Mutating a nanobody against a Phenylobacterium cupin

The target is a cupin domain-containing protein from Phenylobacterium sp.

Target sequence: MPAELTGDIDPTTAWPDNRFAPTANGTSCFVIEVPPDAPYTPPFMHSTETLDYLVVLRGEIYCVLEDGEVLLKTGDICVQRGARHAWSNRTSAPCLLFAVMIDGVSG

Starting nanobody, numbered sequentially along the chain: QVQLVESGGGSVQAGGSLRLSCAASGSVYRLYTMAWFRQAPGKGREGVAVIGFNKYYADAVKGRFTISQDNAKNTLYLQMNSLKPEDTAMYYCAASRILLIPNGEVTEGQLSYWGQGTQVTVSS

Computed backbone of the complex, before any changes:
Amino acid sequence: MPAELTGDIDPTTAWPDNRFAPTANGTSCFVIEVPPDAPYTPPFMHSTETLDYLVVLRGEIYCVLEDGEVLLKTGDICVQRGARHAWSNRTSAPCLLFAVMIDGVSG
Amino acid sequence: QVQLVESGGGSVQAGGSLRLSCAASGSVYRLYTMAWFRQAPGKGREGVAVIGFNKYYADAVKGRFTISQDNAKNTLYLQMNSLKPEDTAMYYCAASRILLIPNGEVTEGQLSYWGQGTQVTVSS
């Protein structure tokens, strides 16, 4: 879906109901900080109705899926298509991710 | 430039309630994380509640405090119920342009913008 190039909406001045999700038919991008996992804390499984492109800027992170997990290292790119997942940082330092979220339709 | 202005502080008897407000303005970037911190006399500044990817509360306030927001007014709230003398502190609104996924205690180094604070005093 082509991005709206002529809009005059500044996404940085409005507070959406969800602080990070794109507007309808829109995109958003931001940096995510995932701190080290707290002891005895189960992974926070979640999903969004978006196509997400993520790159690890610093550190490493596990993407935990319902049927497995994948370790992502600095520079690795992850594409999420609305799947249920969690982020698990098993190191002692914060992990930073750059994310682009593209509004999707689940039908 | 980002401005965070707290209000709603005051004095209350133990068991009472207060609602703090934080009006945010002046940001050219979306504030992806907002949080409440507090500092009691002679202590360091500690995280109380944060709203980022998800909400997180310090153990000392779980079940008593609620963080929320009013998007139409660009305002962050902290509803404080069942207040205790131990809750006496200066309360600060804080924010970041980075989306935090809080997995434990939130530290002040994770936030970039700070208000001047509002005093909450809870008497026995």
């Amino acid at each position: 879906m082509p991005a709206e190039l002529t809009g005059d909406i500044d996404p940085t001045t409005a507070w959406p109901d969800n602080r990070f999700a794109p507007t309808a038919n829109g995109t958003s991008c931001f940096v995510i900080e995932v701190p080290p996992d707290a002891p005895y804390t189960p992974p926070f499984m979640h999903s969004t109705e978006t196509l997400d492109y993520l790159v690890v800027l610093r550190g490493e992170i596990y993407c935990v899926l319902e049927d497995g997990e994948v370790l992502l290292k600095t520079g690795d790119i992850c594409v999420q298509r609305g799947a249920r997942h969690a982020w698990s940082n098993r190191t002692s330092a914060p992990c930073l991710l750059f994310a682009v979220m593209i509004d999707g339709v689940s039908g | 430039q980002v401005q965070l202005v707290e209000s709603g502080g005051g004095s209350v008897q133990a068991g009472g309630s207060l609602r703090l407000s934080c009006a945010a303005s002046g940001s050219v970037y979306r504030l992806y994380t907002m949080a409440w911190f507090r500092q009691a006399p002679g202590k360091g500044r500690e995280g109380v509640a944060v709203i980022g990817f998800n909400k997180y509360y310090a153990d000392a306030v779980k079940g008593r405090f609620t963080i929320s927001q009013d998007n139409a007014k660009n305002t962050l709230y902290l509803q404080m119920n069942s207040l205790k003398p131990e809750d006496t502190a200066m309360y600060y609104c804080a924010a970041s342009r980075i989306l935090l996924i809080p997995n434990g205690e939130v530290t002040e180094g994770q936030l970039s913008y700070w208000g001047q604070g509002t005093q909450v005093t809870v008497s026995s």

Every structure and binding effect described here is a computer prediction, not a measurement.

1. With the starting nanobody as the template, the best design so far, what does Tyr29→Pro in CDR1 do? Predicted affinity falls sharply. Tyr29 only grazes target Thr12, yet the variant cannot be placed reliably on the target. So small a contact hardly explains the loss, and proline's rigid backbone may instead distort the loop.

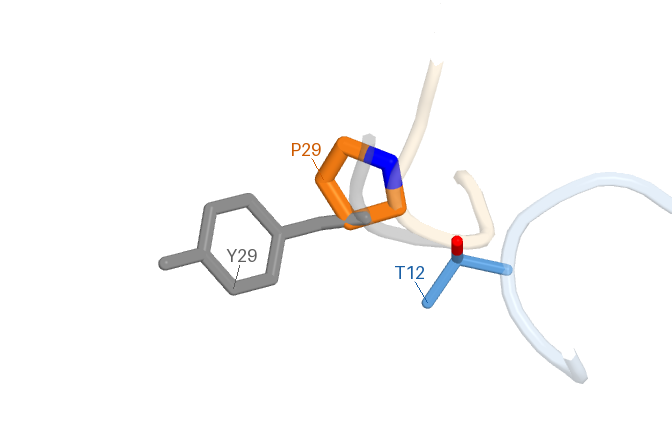
Tyr29→Pro is overlaid on the template's pose near target Thr12, with the old side chain gray, the new one orange and target residues blue. These views use one predicted model apiece and draw its polar contacts as dashes; only those that persist from model to model count as bonds in the text.

2. How does Tyr32→Ser/Thr33→Asp/Phe53→Ile, spanning CDR1 and CDR2, compare with the template? Predicted affinity is far lower, and no dependable binding pose emerges. In the template, Tyr32 lies against target Arg19, Phe20 and Phe30 and hydrogen-bonds to the backbone of target Cys29. Phe53 meets target Phe20, Phe44 and His46, while Thr33 just brushes target Arg19. Removing two rings from this aromatic surface is a plausible cause, but the three mutations cannot be judged separately here.

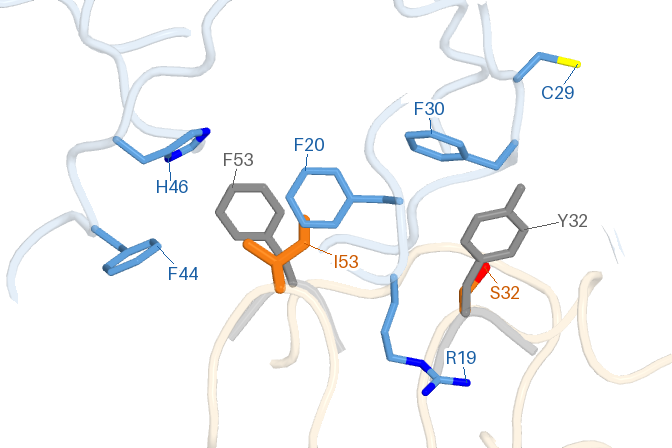
Tyr32→Ser/Phe53→Ile is overlaid on the template's pose beside target Arg19, Phe20, Cys29, Phe30, Phe44 and His46.

3. What follows from Tyr32→Asp alone in CDR1? Predicted affinity decreases steeply, and the model finds no convincing complex. Aspartate might seem a natural partner for target Arg19, but the tyrosine it replaces also covers target Phe20 and Phe30. A short, charged side chain probably cannot supply that broad nonpolar contact.

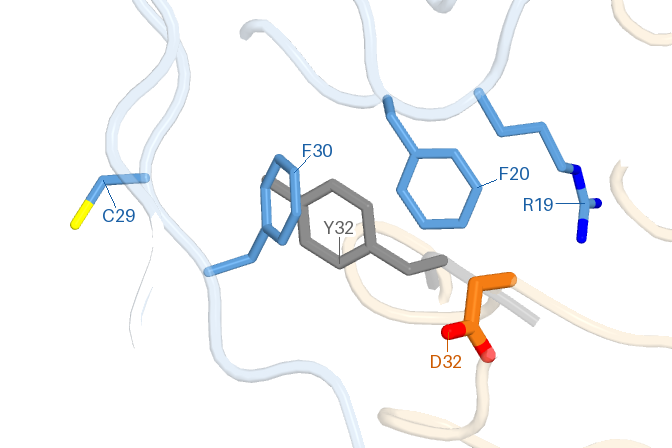
Tyr32→Asp is shown with target Arg19, Phe20, Cys29 and Phe30.

4. What is the effect of Pro102→Ser in CDR3? Predicted affinity falls a long way, leaving the pose uncertain. Pro102 makes no lasting contact with the target, so contacts do not explain this. Its ring may hold the loop in a shape that presents the neighboring binder residues to the target.

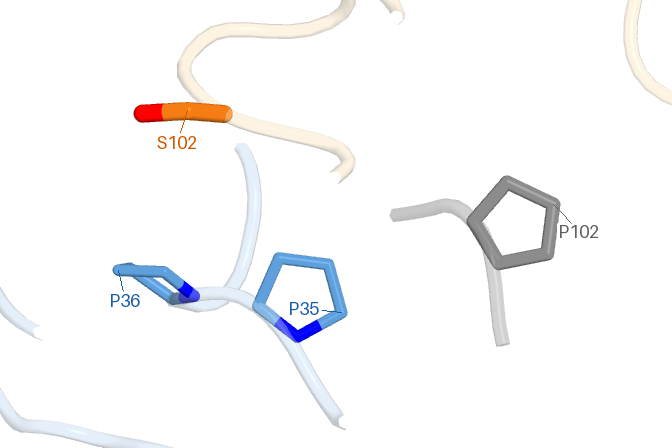
Pro102→Ser is overlaid on the template's pose near target Pro35 and Pro36.

5. How does Ile101→Lys, also in CDR3, fare? Predicted affinity is much lower, with no trustworthy pose. Ile101 rests on target Ile32, and its backbone hydrogen-bonds to that of target Glu33, as in paired β-strands. Lysine probably brings a charge into a spot suited to a branched hydrocarbon, unsettling that pairing.

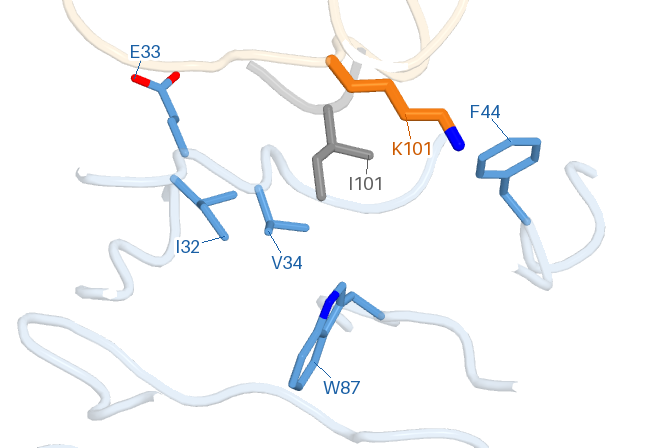
Ile101→Lys is overlaid on the template's pose among target Ile32, Glu33, Val34, Phe44 and Trp87.

6. What happens with Tyr29→His/Leu31→Phe/Asn103→Gln, in CDR1 and CDR3? Predicted affinity rises, and this variant becomes the template. His29 has no persistent target contact, Phe31 keeps the backbone hydrogen bond to target Arg19, and Gln103 lies on target Pro35 as asparagine did. Elsewhere, binder Arg30 trades target Pro16 for Trp15 and Arg19, and binder Asn71 gains a hydrogen bond to Arg19. Binder Met34 and Gln69 lose their packing on target Trp15. A closer fit around Arg19 may help, but no single mutation can be credited.

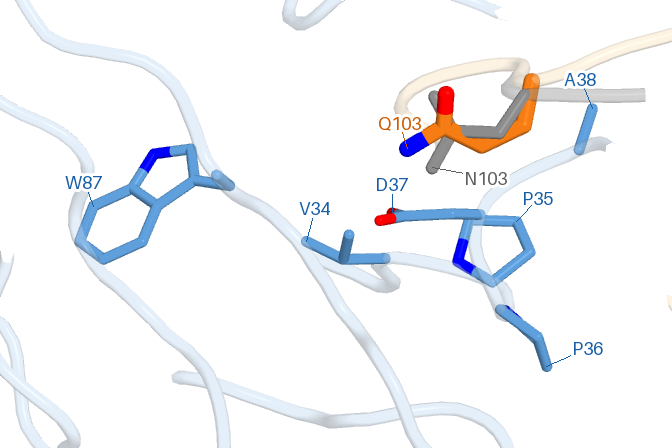
Asn103→Gln is shown with target Val34, Pro35, Pro36, Asp37, Ala38 and Trp87.

7. What does Asn54→His in CDR2 do to the new template? Predicted affinity increases, and the mutation is kept. Asparagine scarcely reaches target Phe44, whereas histidine packs against it, probably because a small, flat ring suits that aromatic surface. Contacts also appear between binder Tyr56 and target Thr41 and between binder Ile101 and target Trp87, and binder Gln103 now hydrogen-bonds to target Asp37.

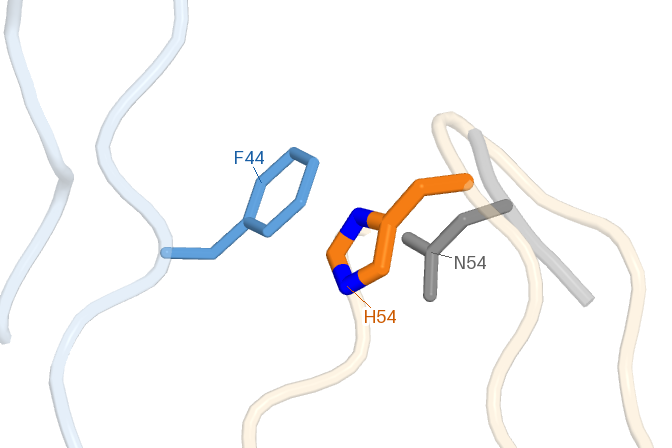
Asn54→His is shown beside target Phe44.

8. How does Glu105→Tyr in CDR3 turn out? Predicted affinity is higher, so Tyr105 joins the template. Glutamate has no stable contact, but tyrosine lies against target Pro35, Pro36 and Ala38 and hydrogen-bonds to the backbone of Pro36. Aromatic rings pack well on prolines, and this added surface seems to outweigh the loss of binder Tyr56's contact with target Thr41.

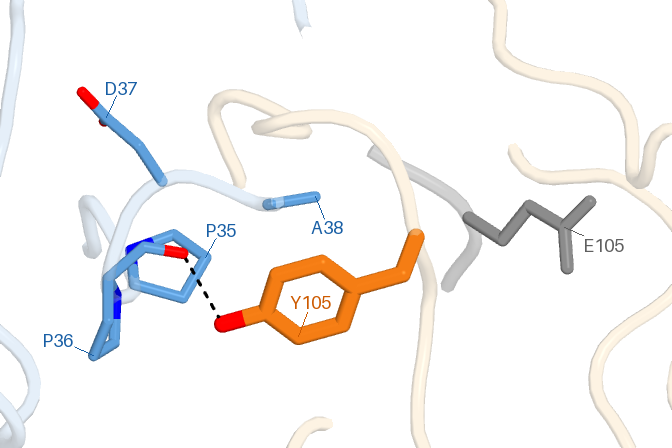
Glu105→Tyr is shown with target Pro35, Pro36, Asp37 and Ala38.

9. What comes of His54→Phe in CDR2? Predicted affinity falls substantially. Phe54 still meets target Phe44, but its binder neighbor Phe53 no longer does. Binder Ile101 also loses target Trp87, while binder Arg30 picks up target Thr12. The larger, wholly nonpolar ring may crowd its neighbor where histidine fits alongside it.

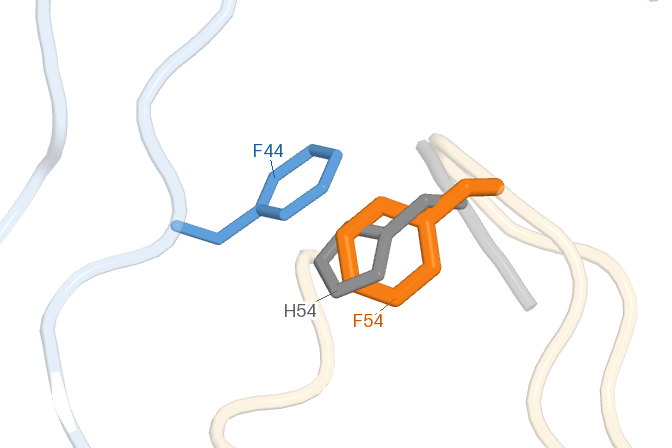
His54→Phe is shown beside target Phe44.

10. How does Tyr32→Phe/Phe53→Gln/Ile98→Arg, with one mutation in each CDR, compare? Predicted affinity decreases. Phe32 keeps the tyrosine's packing, while Gln53 gives up target Phe44 but stays on Phe20 and hydrogen-bonds to His46. Arg98 exchanges target Ile32 for Leu96 and forms a salt bridge with target Glu33, though it also approaches the like charge of target Arg58. Binder Gln103 adds contacts with target Asp37 and Thr41, and binder Ile101 loses target Trp87. The new polar bonds apparently do not repay the lost packing and possible repulsion, but each mutation's share is unknown.

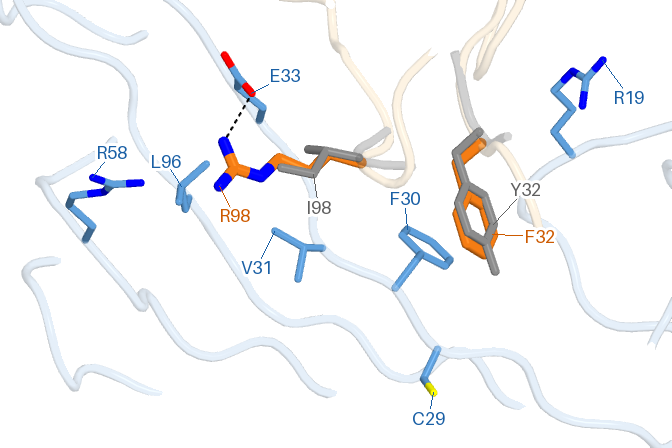
Tyr32→Phe/Ile98→Arg is shown with target Arg19, Cys29, Phe30, Val31, Glu33, Arg58 and Leu96.

11. What is the result of Leu99→Val in CDR3? Predicted affinity is far lower, and the variant has no reliable placement. Leu99 reaches target Phe20, Phe30 and Ile32 while its backbone pairs with target Val31 and Glu33. Valine is also nonpolar, but it is one carbon shorter and probably cannot fill this hydrophobic site.

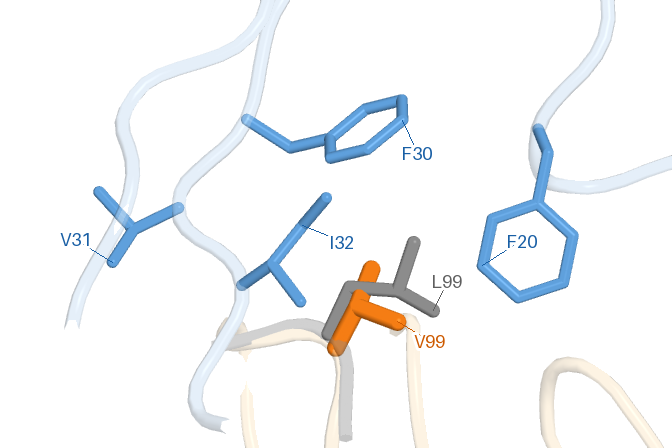
Leu99→Val is shown with target Phe20, Phe30, Val31 and Ile32.

12. What does Phe53→Asn in CDR2 do? Predicted affinity decreases greatly, and no clear pose is found. The phenylalanine ring spans target Phe20, Phe44 and His46. Asparagine is polar and shorter even than the glutamine of variant 10, so it probably covers too little of this aromatic cluster.

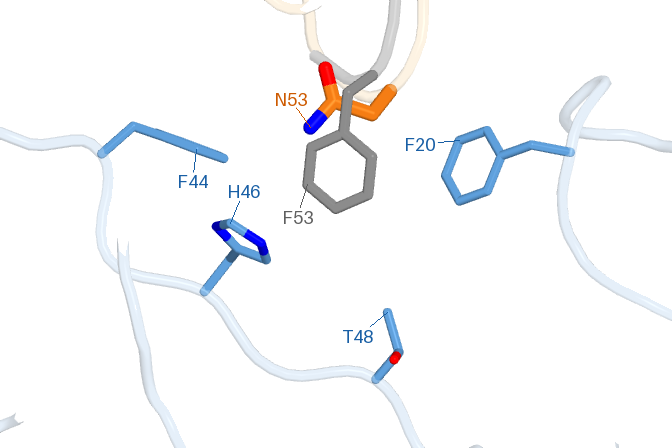
Phe53→Asn is overlaid on the template's pose near target Phe20, Phe44, His46 and Thr48.

13. How does Tyr105→Gly in CDR3 fare? Predicted affinity falls heavily. With no side chain, the position loses its hold on target Pro35, Pro36 and Ala38. Binder His54 also leaves target Phe44, binder Leu100 leaves Pro35, and binder Asn71 loses a hydrogen bond to the backbone of target Asp17. Gains by binder Gln69 at target Arg19 and binder Gln110 at target Glu33 do not compensate, which suggests that the tyrosine helps steady the wider interface.

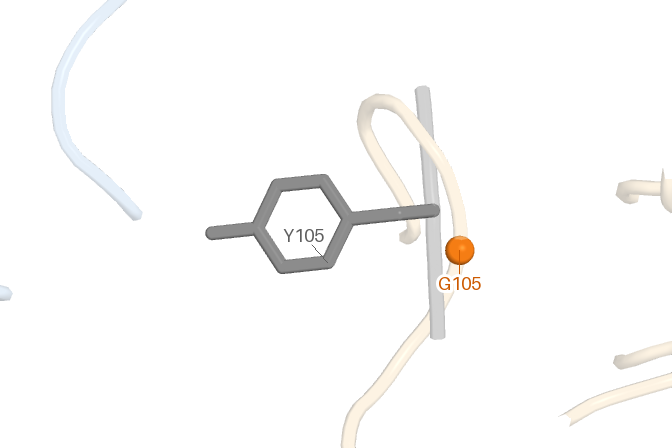
Tyr105→Gly is shown with the template overlaid on the variant's pose and no target residues drawn.

14. What happens with Leu99→Arg in CDR3? Predicted affinity is much lower, and the complex cannot be modelled with confidence. Arginine has the length that valine lacks, but it would bring a charged group to target Phe20, Phe30 and Ile32. Together, the two variants suggest that this site needs both leucine's shape and its nonpolar character.

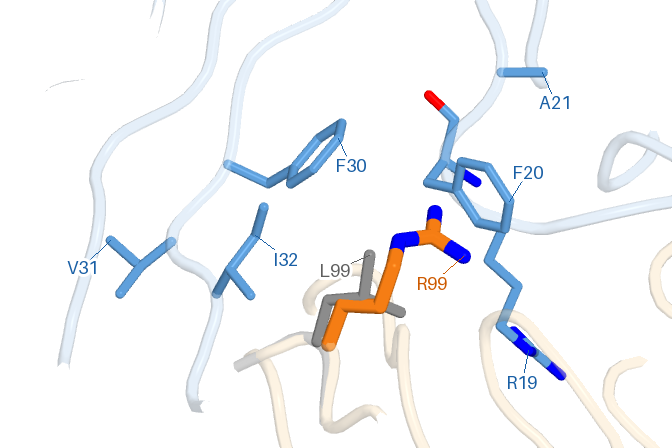
Leu99→Arg is overlaid on the template's pose among target Arg19, Phe20, Ala21, Phe30, Val31 and Ile32.

15. What follows from Tyr105→His in CDR3? Predicted affinity decreases by a wide margin. Histidine merely grazes target Ala38, with neither tyrosine's packing on the two prolines nor its hydrogen bond to target Pro36. The smaller ring seems to lack the necessary reach.

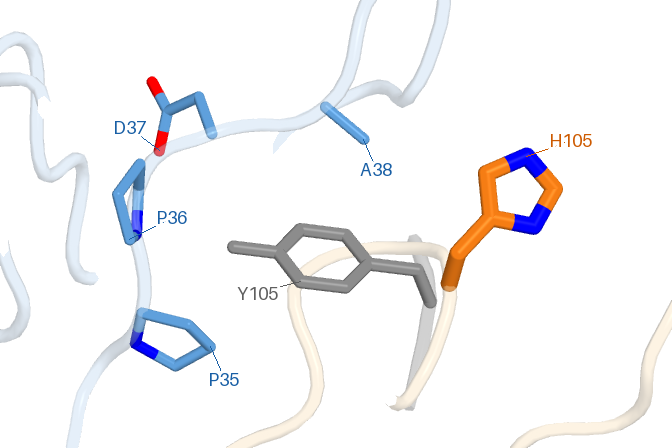
Tyr105→His is shown with target Pro35, Pro36, Asp37 and Ala38.

16. What is the effect of Tyr105→Phe at the same position? Predicted affinity falls steeply. The ring now lies on target Ala38 and Pro39, having lost Pro35, Pro36 and the hydrogen bond. Binder Leu100 loses target Pro35 and binder Gln103 its bond to target Asp37, while gains at target Thr12, Arg19 and Glu33 do not make up the difference. Since only a hydroxyl is removed, that group probably fixes the ring over the prolines.

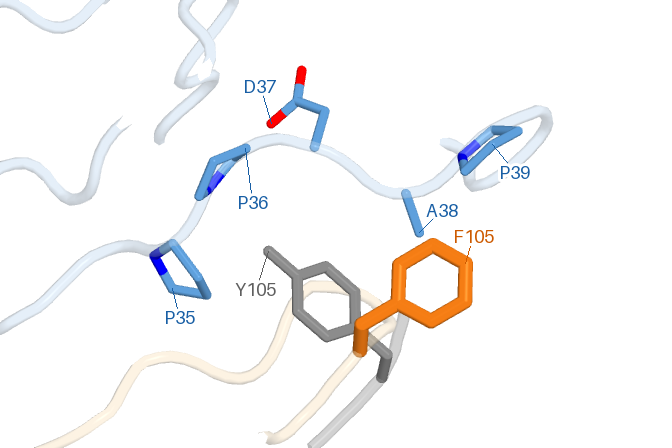
Tyr105→Phe is shown with target Pro35, Pro36, Asp37, Ala38 and Pro39.

17. How does Phe53→Val in CDR2 compare? Predicted affinity is far lower, without a credible pose. Valine keeps the position nonpolar but offers much less surface to target Phe20, Phe44 and His46. Taken with the asparagine variant, this suggests that the site needs reach and ring area as well as hydrophobicity.

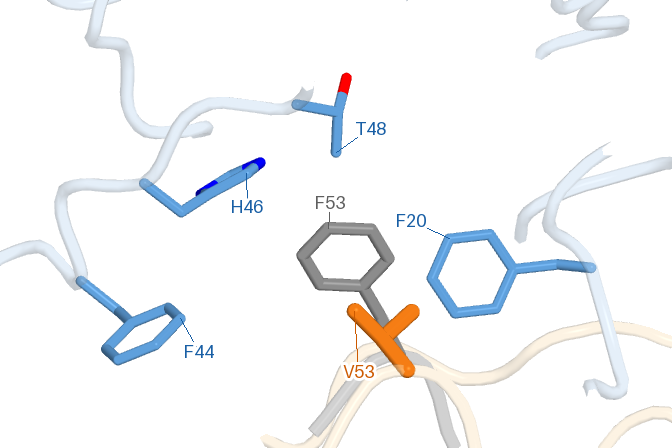
Phe53→Val is overlaid on the template's pose near target Phe20, Phe44, His46 and Thr48.

18. What does Ile98→Val in CDR3 do? Predicted affinity decreases. Valine keeps target Val31 and Glu33 but loses Ile32, and binder Ile101 loses target Trp87, although binder Arg30 gains contacts with target Pro11, Thr12 and Pro16. Isoleucine's extra carbon probably helps seat CDR3 along the target strand.

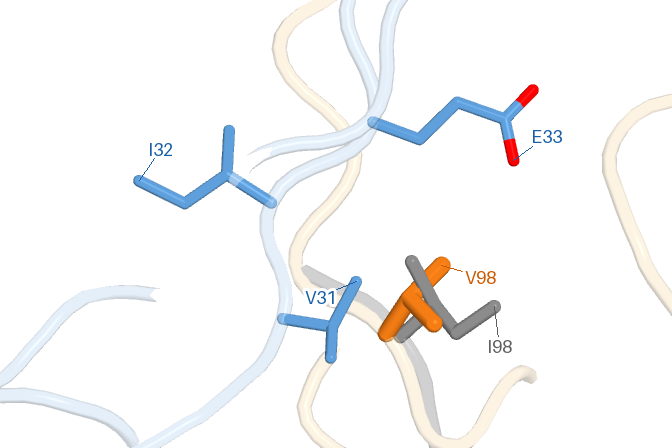
Ile98→Val is shown with target Val31, Ile32 and Glu33.

The best design overall is variant 8, which carries Tyr29→His/Leu31→Phe/Asn54→His/Asn103→Gln/Glu105→Tyr. Its predicted affinity is far higher than that of the starting nanobody, and its interface is modelled with confidence.

Final sequence: QVQLVESGGGSVQAGGSLRLSCAASGSVHRFYTMAWFRQAPGKGREGVAVIGFHKYYADAVKGRFTISQDNAKNTLYLQMNSLKPEDTAMYYCAASRILLIPQGYVTEGQLSYWGQGTQVTVSS

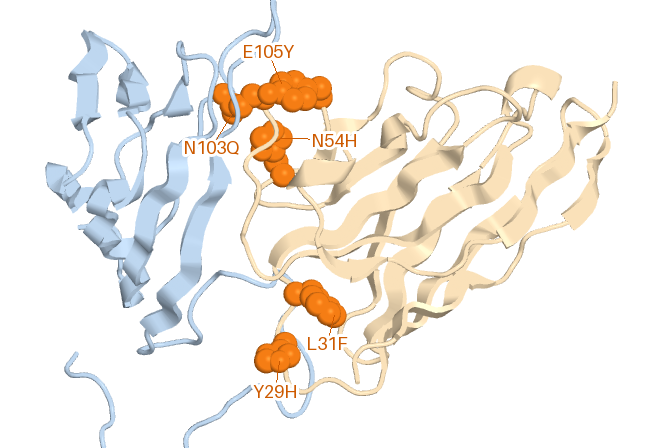
The whole final complex is shown with the target pale blue, the binder pale orange and the side chains that differ from the start as orange spheres.

Against this target, the predictions favor a CDR3 whose backbone pairs with the strand at target Val31 to Glu33, with binder Ile98, Leu99 and Ile101 supplying closely fitted nonpolar side chains. Binder Pro102 appears to support that loop. Beyond it, binder Gln103 hydrogen-bonds to target Asp37, and position 105 favors tyrosine, with both ring and hydroxyl, against target Pro35 and Pro36.

The target's aromatic surface favors rings on the binder: tyrosine at 32 over target Phe20 and Phe30, phenylalanine at 53 among target Phe20, Phe44 and His46, and the smaller histidine at 54 on Phe44. Binder Arg30, Phe31, Gln69 and Asn71 add hydrogen bonds to target Arg19.

The predictions argue against charge at binder positions 32, 99 and 101, and against shorter side chains at 53, 98, 99 and 105. They also disfavor phenylalanine at 54, proline at 29 and serine at 102, the last two being positions that matter despite having almost no contact with the target.